# Mutating a nanobody against a Bacillota Nif11 domain-containing protein

The target was a Nif11 domain-containing protein from Bacillota.

Target sequence: MDIKKSIEELVDKIKNDKELRDNFTKDPVATVEKLLGVDLPEEQINQIVDAIKAKISLDKISSFFQK

Starting nanobody, numbered sequentially along the chain: QVQLVESGGGLVQAGGSLRLSCAASGRGASSYNMGWFRQAPGKEREIVGAIRSSDGLTYYADSVRGRVTISRDYAQNTVYLQMNSLKPEDTAVYYCAAFRYRRSPSTGRLVTDLYWGQGTQVTVSS

This is the structural model for those sequences.
């Protein structure tokens, strides 16, 4: 599994699906585990969650940076 | 692939100042926007601020506005975070980030390419 490519796909899904976005807000670990469909160590899942949150934060300021 | 190495962390007394550095290397590193995040124990990683690669426009989070300055040395490919008036609440691991925005040609959606450094510890004593 290409973890970097998987993170990009997860960010895209979460940004564009209100139900996934709400679920990720409430329980990010569970949401990521369900979307990945694989059993990864908790530490690795937490790193994926952190990356997703960071990318979403950077997306929120994108209009400020894309001019 | 962009590689980032942070330095400059350490122990500082409340009210003090500290300057963090992040050296960027790798193909195309100078074209990436640069930013700083921090993560305190038991808390989520949060953005501190960022600087746009093309013209140096800066963004700062409300929690640090007025106390931090981000600058960039394009010749050295290094970004700096100057932190002043430090508080114990600023204690965290500080991470350098390199990022850029692109539109996916297949979906038209915004994609953020993102690279991290290993982090540098900042500890602010009371």

All complexes were modelled, and all binding outcomes were predicted from them rather than measured.

## 1. Candidate L114I

In the binder's CDR3 loop, L114 lay against target K55 and L58. In silico, L114I did not alter affinity and was set aside. Isoleucine kept these contacts and added target A54, suggesting that either aliphatic side chain suited this helical surface.

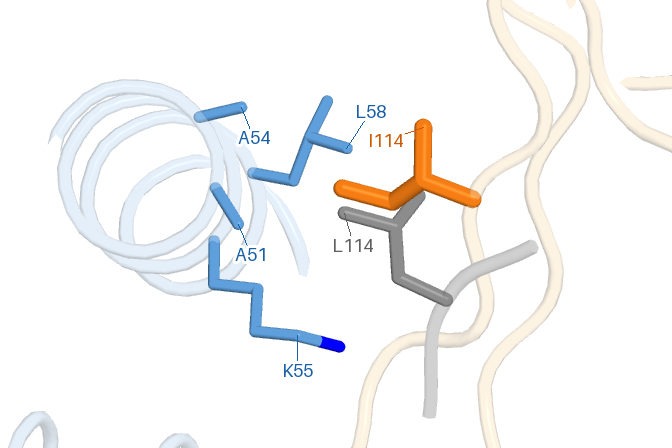
L114I, with the old side chain gray, the new one orange, and target A54, K55 and L58 blue. Dashes in these pictures mark polar contacts in a single prediction; only those that persist from model to model count as bonds in the text.

## 2. Candidate N33S+L110F

N33, in CDR1, touched target F65, while L110 made a backbone hydrogen bond to target K15. The variant was predicted to perform on par with the running best, which stayed unchanged. S33 only grazed F65 and F110 found no stable partner, so the original contacts seemed dispensable here.

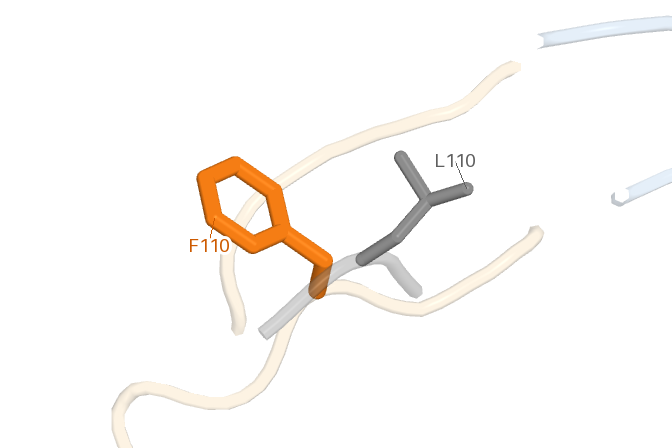
L110F, with the old binder superimposed on the new pose.

## 3. Candidate N33F+Y101N+R102H

Binder N33 touched target F65, Y101 contacted target L58 and S62, and R102 formed a salt bridge with target E8. What these mutations produced was weaker predicted binding. No reliable pose emerged, although crowding at F65 or lost CDR3 contacts were plausible causes.

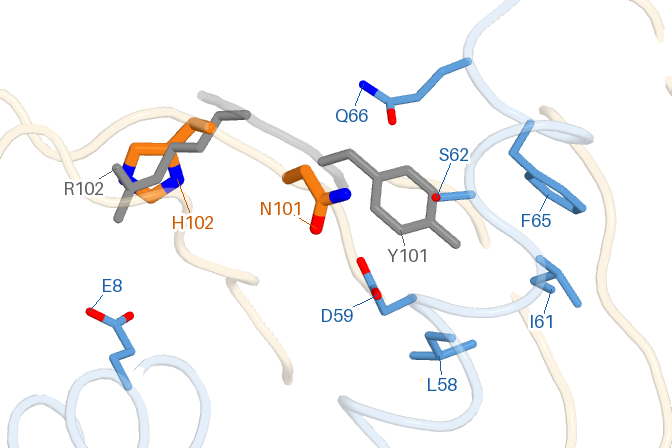
Y101N+R102H superimposed on the earlier pose, near target E8, L58 and S62.

## 4. Candidate L57S

L57, in CDR2, rested against target F64. Edited by L57S, the binder was expected to bind more strongly, and it became the running best. Serine still touched F64, and binder R52 now reached that ring while losing its hydrogen bond to the backbone of target F65. The smaller residue may have let CDR2 settle differently.

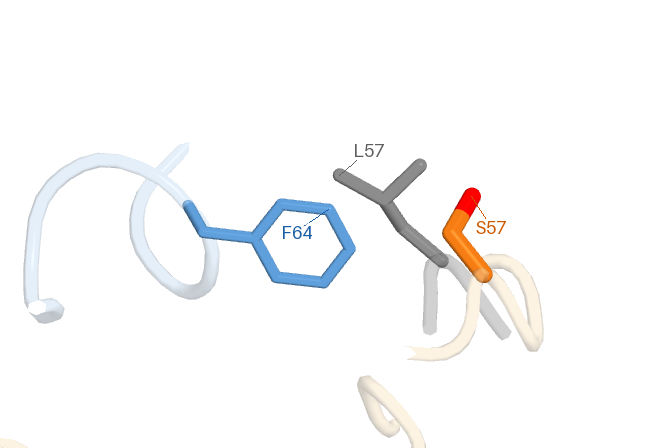
L57S beside target F64.

## 5. Candidate F99P+L110Y

In CDR3, F99 packed against target L58 and F65, whereas L110 now only brushed the target. In silico, F99P+L110Y lowered affinity sharply. The complex could not be modelled confidently. Proline probably removed aromatic packing and constrained the backbone, but its effect was not isolated.

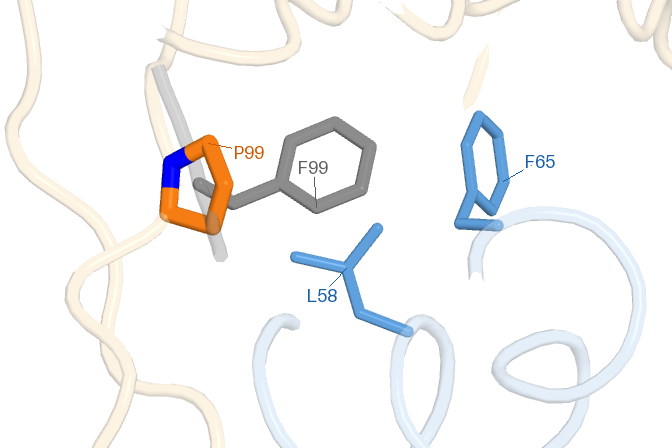
F99P superimposed on the earlier pose, near target L58 and F65.

## 6. Candidate S54Y+T112V

S54, in CDR2, scarcely reached target K67. In CDR3, T112 touched target L58 and hydrogen-bonded to target D59 and, through the backbone, K55. The variant was predicted to outperform the running best and replaced it. Y54 lay against K67, while V112 kept the K55 and L58 contacts without the D59 bond. Either aromatic packing on lysine or a less polar neighbour for L58 could have helped.

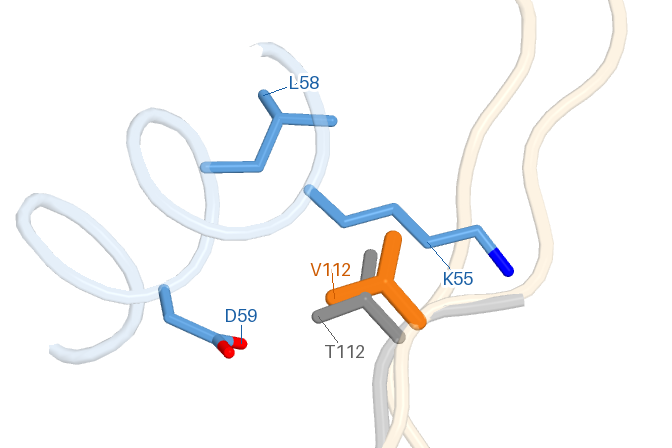
T112V beside target K55, L58 and D59.

## 7. Candidate Y101W+V111H+L114I

Within CDR3, Y101 contacted target L58, S62 and F65, V111 touched target E8, and L114 met target K55 and L58. These mutations produced tighter predicted binding and were carried forward. W101 traded a hydrogen bond to the L58 backbone for one to target D59, and H111 bonded to target D12. Binder S104 also gained a bond to E8. Since L114I alone had been neutral, the new donors facing acidic residues seemed the likelier cause.

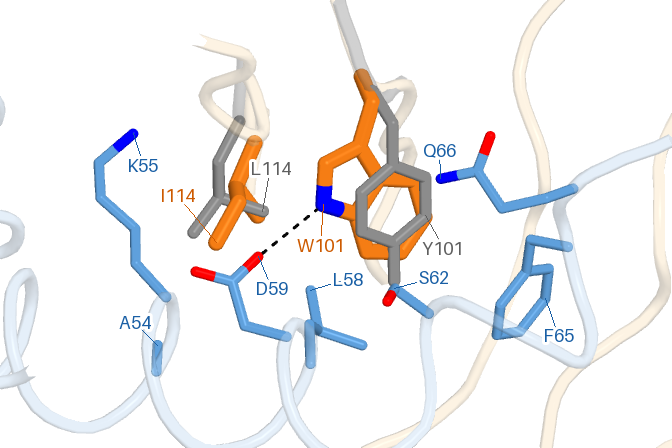
Y101W+L114I among target A54, K55, L58, D59, S62 and F65.

## 8. Candidate R100Q+R109N+D113E

Binder R100 had no persistent contact, while R109 and D113 formed salt bridges with target D12 and K4, respectively. So edited, the binder was expected to bind just as strongly, and the mutations were not kept. N109 hydrogen-bonded to D12 and E113 preserved the K4 bridge, apparently adequate replacements.

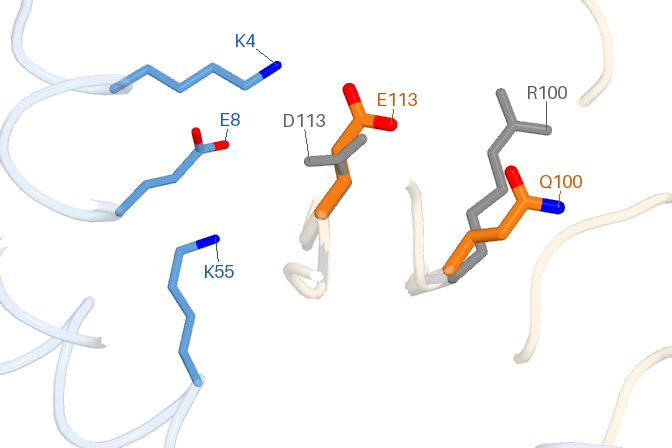
R100Q+D113E with target K4, E8 and K55.

## 9. Candidate W101Y+V112T

Binder W101 covered target L58, S62 and F65 and bonded to D59, while V112 contacted target K55 and L58. In silico, reverting both lowered affinity greatly. Y101 bonded to the L58 backbone, T112 took over D59, and binder S104 and S106 lost target E8 and K5. Tryptophan, valine or both may have helped position the whole loop.

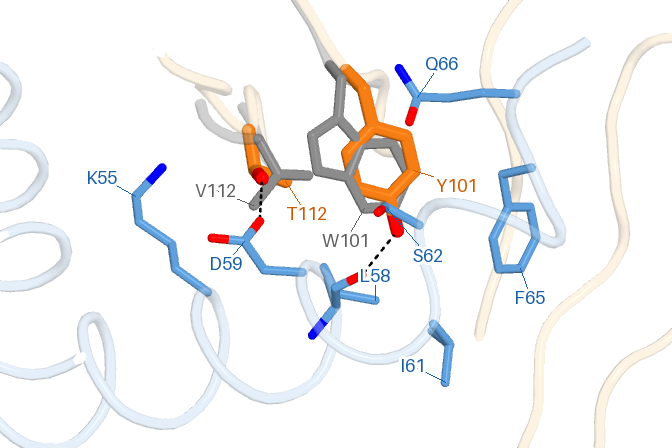
W101Y+V112T among target K55, L58, D59 and F65.

## 10. Candidate S57G+V112N+D113N

Binder S57 touched target F64, V112 met target K55 and L58, and D113 paired with target K4. The variant was predicted to perform far worse than the running best. G57 barely reached F64, N112 lost packing against K55, and N113 gave up the salt bridge. Any of these losses could have contributed.

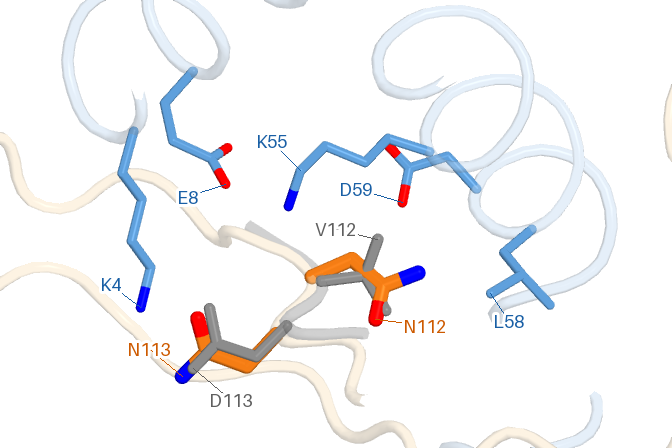
V112N+D113N near target K4, K55 and L58.

## 11. Candidate Y54W+H111E

Binder Y54 lay against target K67, and H111 contacted target E8 and D12. What Y54W+H111E produced was much weaker predicted binding. W54 retained K67, but E111 lost the D12 bond and brought negative charge beside E8, making repulsion a likely contributor.

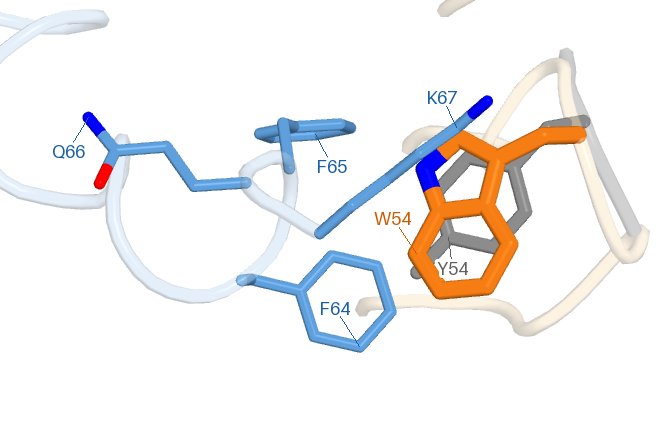
Y54W near target F64, F65, Q66 and K67.

## 12. Candidate R52K+Y54S+H111I

Binder R52 touched target F64 and F65 and bonded to the F64 backbone; Y54 met target K67, and H111 target E8 and D12. With these mutations, the binder was expected to bind far less strongly. K52 retained only F65, S54 lost K67, and I111 could not hydrogen-bond to D12. The damage may have involved both loops.

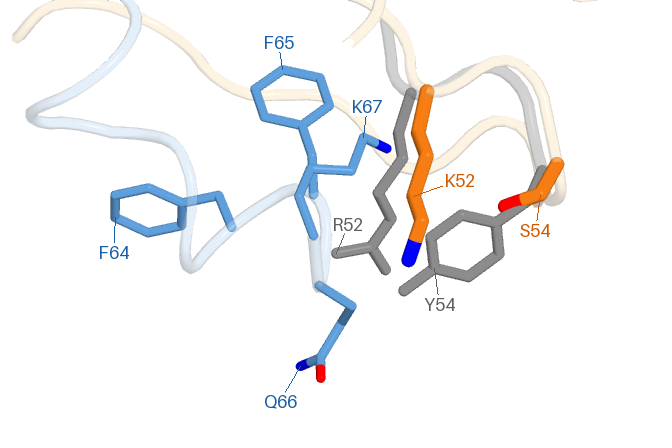
R52K+Y54S near target F64, F65 and K67.

## 13. Candidate N33I

Binder N33 sat against target F65. In silico, N33I lowered affinity substantially. Isoleucine still touched F65, but binder R52 and Y54 lost their packing against target F64 and K67. A branched hydrophobic residue, although chemically suited to phenylalanine, may have displaced its neighbours.

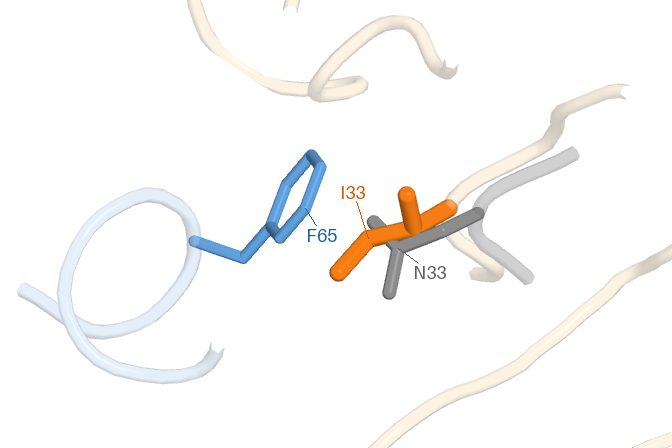
N33I beside target F65.

## 14. Candidate A50H+W101E

A50, in CDR2, touched target F65, and W101 engaged target L58, D59, S62 and F65. The variant's predicted performance fell far below that of the running best. Without a trustworthy pose, crowding by histidine and repulsion between glutamate and D59 remained conjectures.

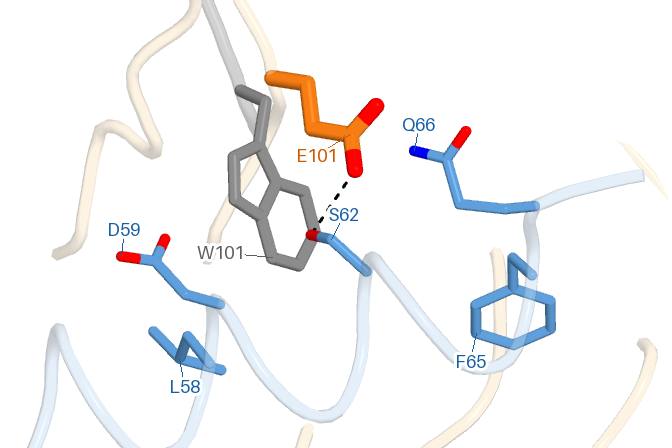
W101E with target L58, D59, S62 and F65.

## 15. Candidate Y54F+H111Q+I114G

Binder Y54 met target K67, H111 met target E8 and D12, and I114 covered target A54, K55 and L58. Together the mutations produced far weaker predicted binding. The pose was uncertain, so contacts offered no explanation, though glycine would have removed hydrophobic packing.

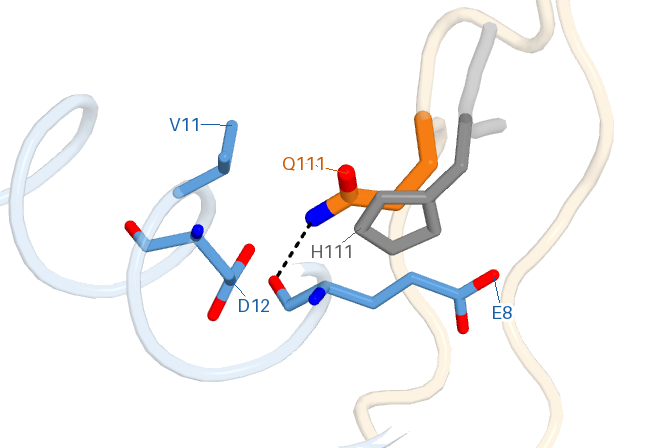
H111Q near target E8, V11 and D12.

## 16. Candidate H111R

Binder H111 rested on target E8 and hydrogen-bonded to D12. Edited by H111R, the binder was expected to bind much less strongly. Arginine formed salt bridges with both acids, yet binder S104 and S106 lost target E8 and K5. The longer side chain probably disturbed the loop, outweighing its complementary charge.

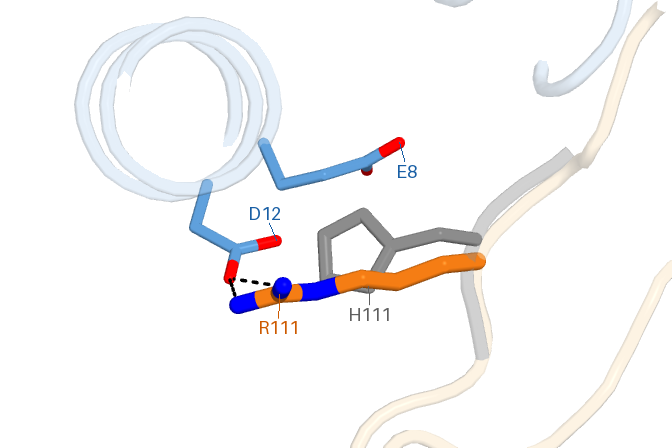
H111R beside target E8 and D12.

## 17. Candidate N33S+H111F

Binder N33 contacted target F65, and H111 target E8 and D12. In silico, N33S+H111F reduced affinity steeply. No dependable pose was obtained. Because N33S had been tolerated in candidate 2, suspicion fell on phenylalanine, whose ring cannot replace histidine's hydrogen bond.

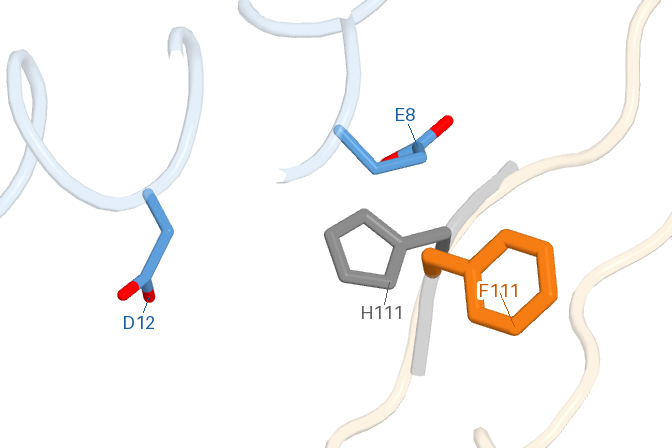
H111F with target E8 and D12.

## 18. Candidate R100Q

R100, in CDR3, made no lasting target contact. The R100Q variant was predicted to match the running best and was not adopted. Glutamine also found no partner, suggesting that this position contributed little.

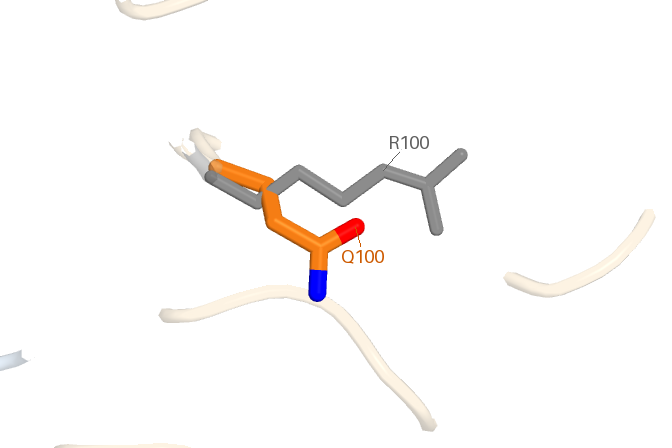
R100Q, with no target residue close enough to show.

## The best design and what the predictions favored

Candidate 7 was the best overall, carrying S54Y+L57S+Y101W+V111H+T112V+L114I. Its predicted binding was far better than that of the starting nanobody, and its interface was modelled with moderate confidence.

Final sequence: QVQLVESGGGLVQAGGSLRLSCAASGRGASSYNMGWFRQAPGKEREIVGAIRSYDGSTYYADSVRGRVTISRDYAQNTVYLQMNSLKPEDTAVYYCAAFRWRRSPSTGRLHVDIYWGQGTQVTVSS

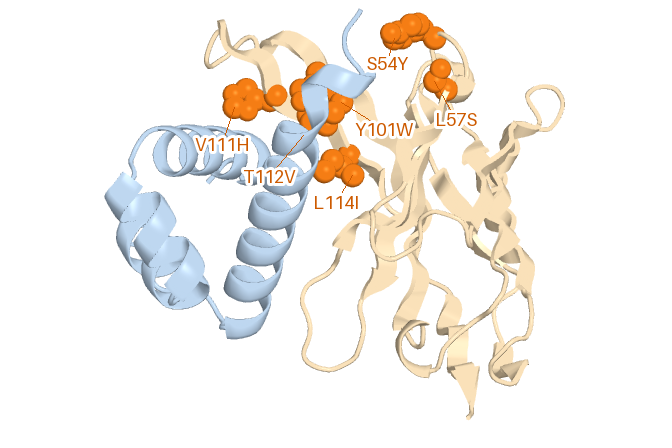
The final complex, with the target pale blue, the binder pale orange and the mutated side chains as orange spheres.

The predictions favored hydrophobic cover over target L58 and F65, supplied by aromatic F99 and W101 and aliphatic V112 and I114, with W101 also bonding to target D59. Around target F64, F65 and K67, they favored compact residues at binder positions 33, 50 and 57, alongside R52 and Y54. The target's charged K4, E8 and D12 were met by binder D113, R102, H111 and a hydrogen-bond donor at 109. Many of these preferences rested on combined mutations and so remained tentative.

The clearest changes to avoid were isoleucine at binder position 33 and arginine at 111, and every candidate that replaced H111 fared far worse. Candidates placing acids at 101 or 111, proline at 99 or glycine at 114 were also disfavored. Matching the target's charge or hydrophobicity appeared to help only when the side chain also fitted.